# Designing an antibody against a pentapeptide repeat protein

The target is a pentapeptide repeat-containing protein from Enterobacterales, possibly just one domain of it. Its binding site consists mainly of loops, mixing polar and charged side chains with hydrophobic ones.

Target sequence: NGAQLSQCNFKGASLKAAQLNQVNASQALFMEADLTGAHCKGSLFDQAIFVGAVLERTDFTGSRFFQSILHQVKASRALFIRCDLTYSDFTAADISMADLRGATISRTRMHRARQENAQFSGRQGILEFDEELLAAEAWSAQRQSRS

Starting antibody Fv: VH: EVQLVQSGAEVKKPGASVKVSCKASGYIYIFQVNYWVRQAPGQGLEWIGEIFPRDGAKNFNEKFKSRATLTVDTSTSTAYLELSSLRSEDTAVYYCARVGIKYYWGQGTLVTVSS VL: DIQMTQSPSSLSASVGDRVTITCKASQNIDNSLAWFQQKPGKAPKGLIRSANTLESGVPSRFSGSGSGTDFTLTISSLQPEDFATYYCQQMGGESITFGQGTKVEIK

Numbering is sequential along each chain. All structures and binding effects here come from computation, not measurement. Each trial is compared with the parent sequence, the best design so far.

## The heavy-chain loops

Trial 1 changes heavy-chain glycine 100 to lysine, where glycine grazes target Gln47, Phe66 and Gln67. Predicted binding is reduced. No reliable pose emerges, perhaps because a long, charged side chain lacks room here.

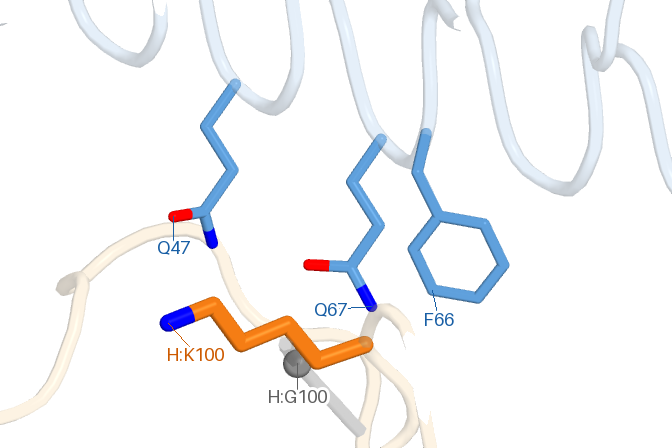
Heavy-chain glycine 100 to lysine near target Gln47, Phe66 and Gln67, with the old side chain gray, the new orange and the target blue. Throughout, dashed lines are the polar contacts of just the one model drawn; the text counts only contacts that most of the models share.

Trial 2 changes heavy-chain aspartate 55 to serine. The aspartate forms a salt bridge with target Arg109 but lies near the like-charged Asp89. The substitution is predicted to be neutral. Serine hardly reaches either, so lost attraction and relieved repulsion may cancel.

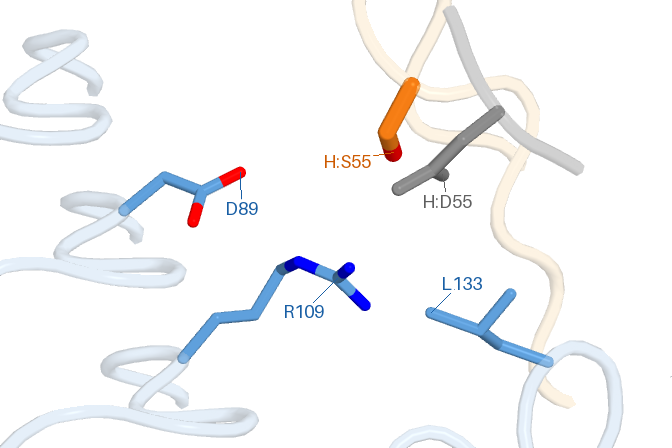
Heavy-chain aspartate 55 to serine beside target Asp89 and Arg109.

Trial 3 combines heavy-chain phenylalanine 31 to leucine and phenylalanine 52 to lysine. Phe31 rests against target Ile49 and Ile69, and Phe52 against Tyr87, Arg109 and Leu127. The modelled interaction gets much weaker, with no dependable pose. Lysine may repel Arg109, but the two effects cannot be separated.

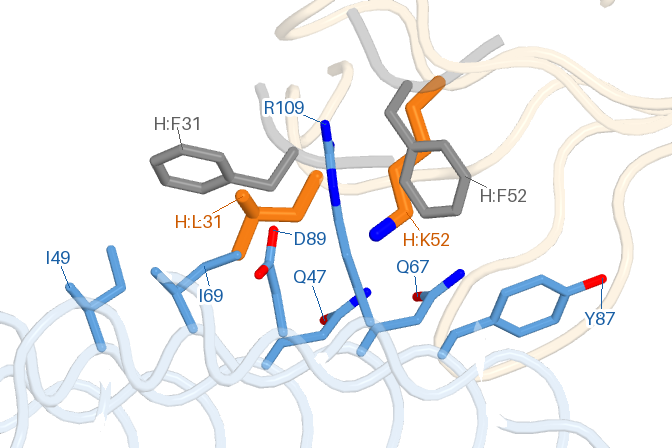
Heavy-chain phenylalanine 31 to leucine and phenylalanine 52 to lysine, with target Ile49, Ile69, Tyr87 and Arg109.

## Around target Ser106 and Tyr87

Trial 4 changes light-chain serine 32 to leucine, at a hydrogen bond to target Ser106. Predicted binding is greatly reduced, and the pose is uncertain. Leucine cannot make that bond and probably crowds a polar spot.

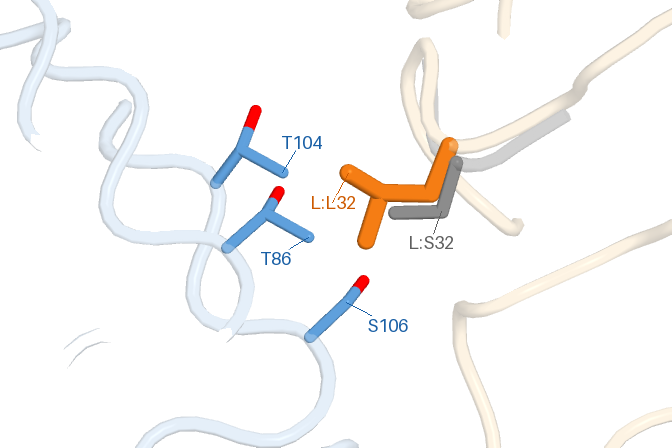
Light-chain serine 32 to leucine, overlaid on the parent's pose, near target Thr86, Thr104 and Ser106.

Trial 5 changes heavy-chain glutamate 50 to glutamine. The glutamate hydrogen-bonds to target Tyr87 and forms a salt bridge with Arg107. This is predicted to be strongly deleterious, leaving no trustworthy pose. Glutamine is similar in size but neutral, which suggests that the charge matters.

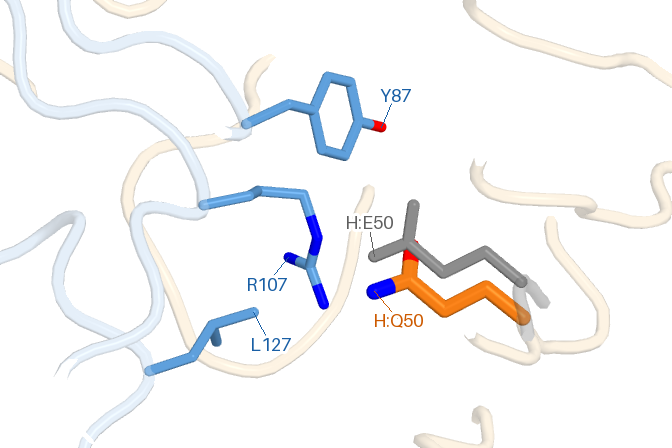
Heavy-chain glutamate 50 to glutamine beside target Tyr87 and Arg107.

Trial 6 changes heavy-chain phenylalanine 52 to glutamate, replacing the ring against target Tyr87, Arg109 and Leu127. Predicted binding is sharply reduced, and no clear pose forms. Both charges have now fared badly here, though lysine was not tried alone, so the ring's packing probably matters more than pairing with Arg109.

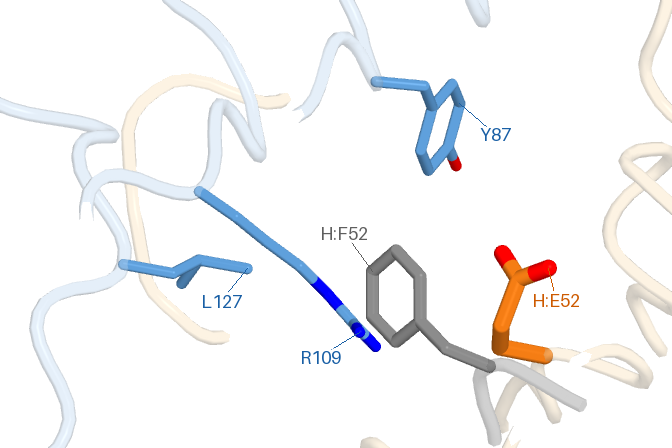
Heavy-chain phenylalanine 52 to glutamate among target Tyr87, Arg109 and Leu127.

## The light-chain loops and heavy-chain periphery

Trial 7 changes light-chain isoleucine 29 to serine, where isoleucine only brushes target Gln124. Predicted binding is essentially unchanged. Serine makes no lasting contact, while light-chain Asp30 takes over from Asn31 at target Thr104, so the loop seems able to adjust.

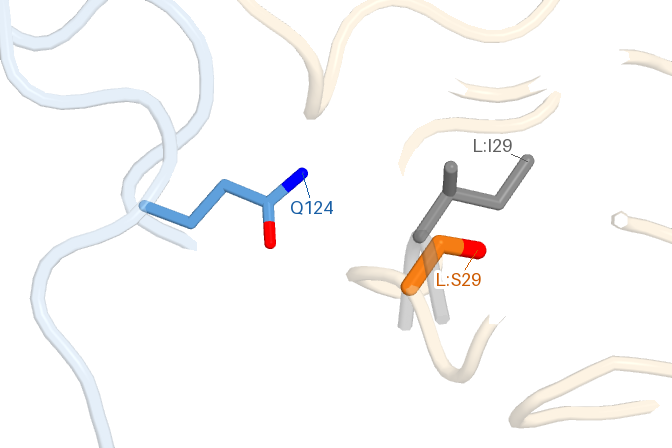
Light-chain isoleucine 29 to serine near target Gln124.

Trial 8 pairs light-chain serine 32 to threonine with glycine 93 to asparagine. Ser32 hydrogen-bonds to target Ser106, and the Gly93 backbone to Arg107. The modelled interaction gets weaker, with an unresolved pose. Either larger side chain could disturb these bonds.

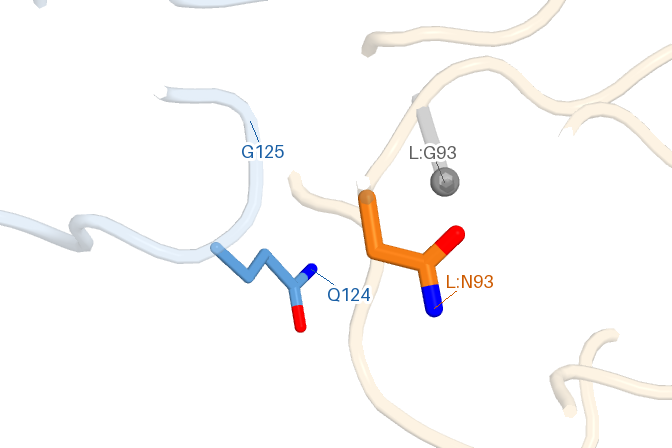
Light-chain glycine 93 to asparagine near target Gln124 and Gly125.

Trial 9 combines heavy-chain alanine 57 to valine with light-chain methionine 91 to serine. Ala57 touches target Asp130, while Met91 lies against Tyr87 and Arg107. The pair is predicted to be deleterious and gives no convincing pose. Added bulk at 57 or lost packing at 91 could be responsible.

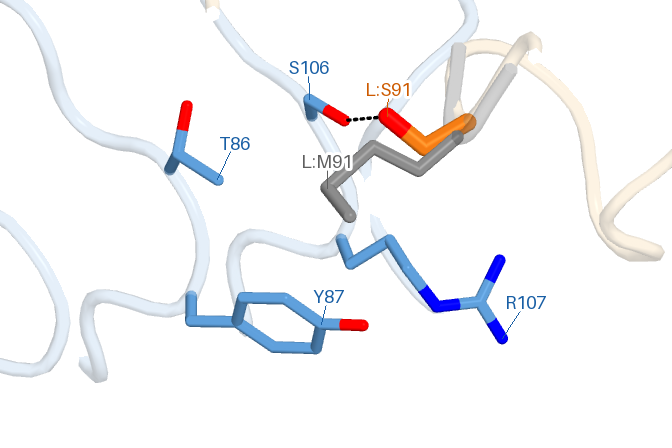
Light-chain methionine 91 to serine beside target Tyr87, Ser106 and Arg107.

Trial 10 combines heavy-chain tyrosine 29 to histidine with light-chain serine 32 to aspartate. Tyr29 leans on target Gln47 and hydrogen-bonds to its backbone, while Ser32 bonds to Ser106. Predicted binding is heavily reduced, and the pose is unsettled. Histidine may fall short of the backbone, or aspartate may fit poorly.

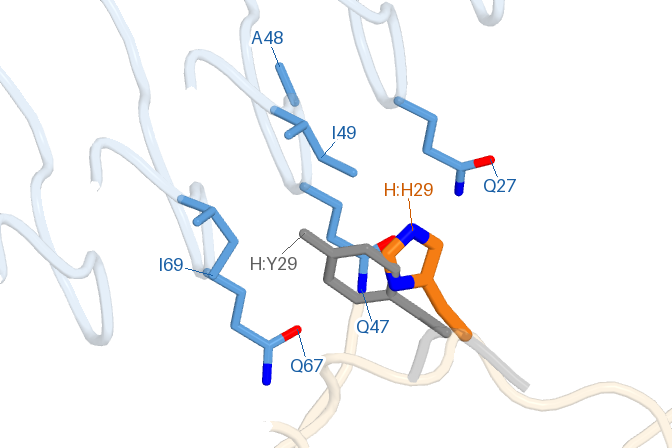
Heavy-chain tyrosine 29 to histidine near target Gln27 and Gln47.

## The heavy-chain face from target Gln47 to Phe129

Trial 11 changes heavy-chain glutamine 32 to aspartate, where glutamine skims target Gln47 and Gln67. Predicted binding is improved, and this becomes the parent sequence. Aspartate makes no stable target contact, so the benefit may be indirect. Heavy-chain Phe52 now meets target Phe129, and heavy-chain Arg54 trades its hydrogen bond to target His71 for a salt bridge with Asp89, although it also nears the like-charged Arg109.

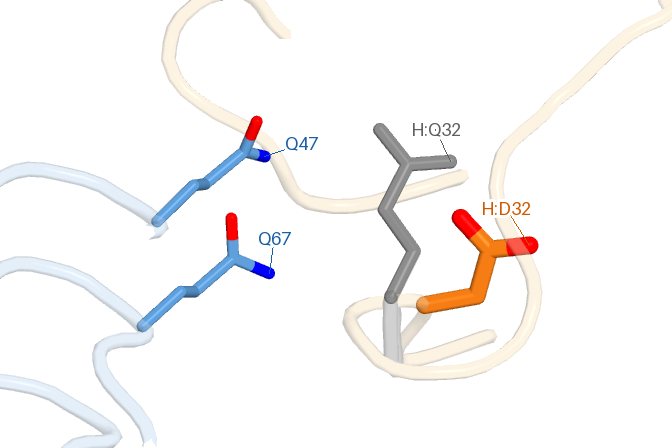
Heavy-chain glutamine 32 to aspartate near target Gln47 and Gln67.

Trial 12 changes heavy-chain alanine 57 to isoleucine, with alanine now against target Phe129. The modelled interaction gets weaker. Isoleucine reaches target Arg109, Phe129 and Leu134, but heavy-chain Phe52 loses Phe129. As with valine earlier, bulk may displace better packing.

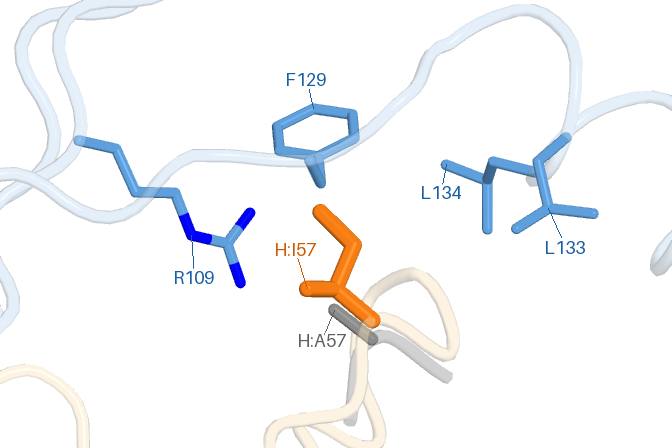
Heavy-chain alanine 57 to isoleucine among target Arg109, Phe129 and Leu134.

Trial 13 combines heavy-chain phenylalanine 31 to leucine and valine 99 to isoleucine. Phe31 now touches target Gln47, Gln67 and Ile69, Val99 touches Tyr87, and both backbones hydrogen-bond to Gln67. The pair is predicted to be beneficial and joins the parent sequence.

Leu31 fits against target Gln47, Ile49 and Ile69, losing its backbone bond. Ile99 keeps its own and moves onto target Phe66, while heavy-chain Asp32 gains a hydrogen bond to target Gln47. Hydrophobic fit probably improves, though neither substitution can be credited alone. Leucine's presence here also points to Lys52 as the problem in trial 3.

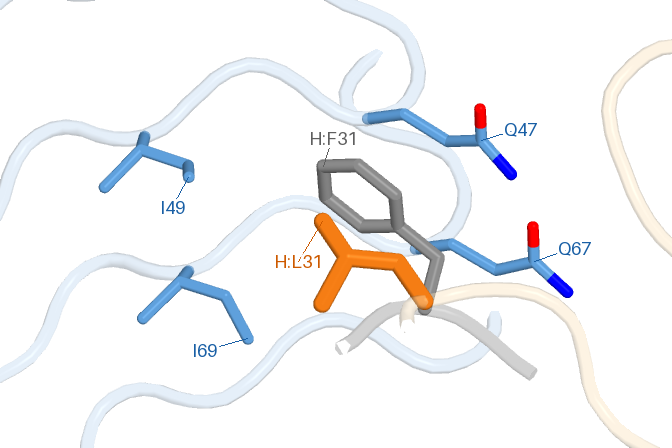
Heavy-chain phenylalanine 31 to leucine against target Gln47, Ile49 and Ile69.

## The light chain at target Arg107

Trial 14 combines heavy-chain lysine 58 to tryptophan with light-chain isoleucine 96 to glutamate. Lys58 grazes target Phe129 and Glu137, and Ile96 rests on Arg107. Predicted binding is reduced. Glu96 adds a salt bridge to Arg107, but Trp58 scarcely meets Phe129, and heavy-chain Phe52 loses that contact. The new bridge may not repay the lost packing or the cost of shedding water.

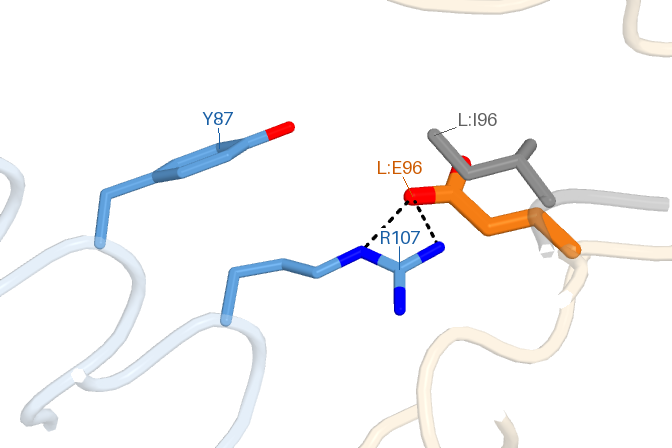
Light-chain isoleucine 96 to glutamate beside target Tyr87 and Arg107.

Trial 15 combines heavy-chain aspartate 32 to asparagine with light-chain methionine 91 to serine. Asp32 hydrogen-bonds to target Gln47, while Met91 covers Tyr87 and Arg107 and bonds to Ser106 through its backbone. The modelled interaction gets far weaker. Both hydrogen bonds survive, but Ser91 misses Tyr87, and heavy-chain Phe52 swaps target Phe129 for Leu127. Lost packing, lost charge or both may be the cause.

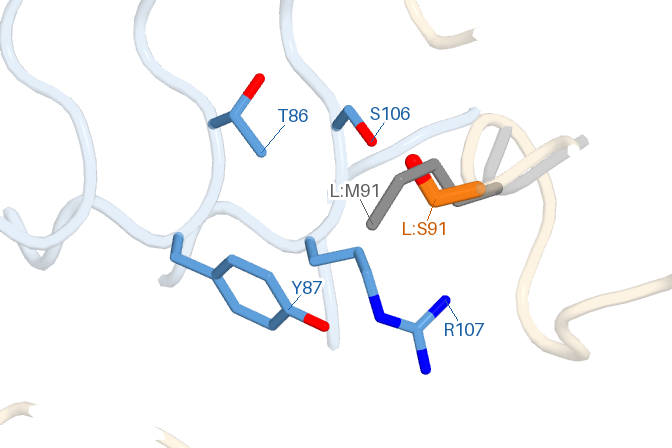
Light-chain methionine 91 to serine near target Tyr87, Ser106 and Arg107.

## The whole interface

The best design comes from trial 13 and carries heavy-chain Leu31, Asp32 and Ile99. Its predicted binding is greatly improved over the start, with moderate confidence in the modelled interface.

Final design: VH: EVQLVQSGAEVKKPGASVKVSCKASGYIYILDVNYWVRQAPGQGLEWIGEIFPRDGAKNFNEKFKSRATLTVDTSTSTAYLELSSLRSEDTAVYYCARIGIKYYWGQGTLVTVSS VL: DIQMTQSPSSLSASVGDRVTITCKASQNIDNSLAWFQQKPGKAPKGLIRSANTLESGVPSRFSGSGSGTDFTLTISSLQPEDFATYYCQQMGGESITFGQGTKVEIK

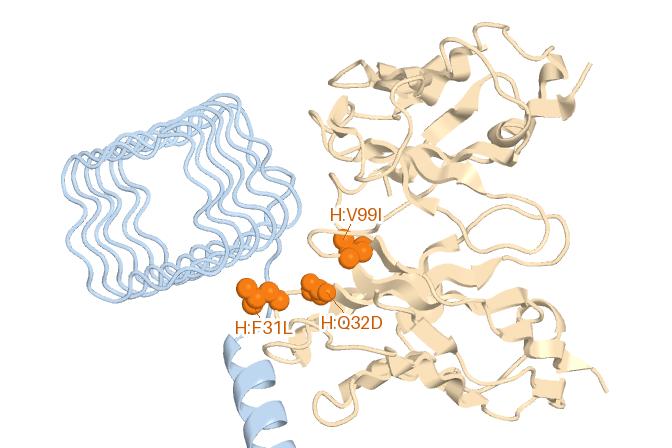
The final complex, with the target pale blue, the antibody pale orange and substituted side chains as orange spheres.

Around target Tyr87 and Arg107, the predictions favor a negative charge at heavy-chain 50, flanked by hydrophobic heavy-chain Phe52 and, less certainly, light-chain Met91 and Ile96. Toward target Ile49, Phe66 and Ile69, they favor aliphatic heavy-chain Leu31 and Ile99 together, with Asp32 near target Gln47. Heavy-chain Gly100 and Ala57 and light-chain Ser32 appear best kept small, the serine retaining its hydroxyl.

Heavy-chain 55 and light-chain 29 each tolerate serine. The predictions argue against neutralizing heavy-chain Glu50, placing a charge at heavy-chain 52, or adding contacts at the expense of that ring's packing against target Phe129.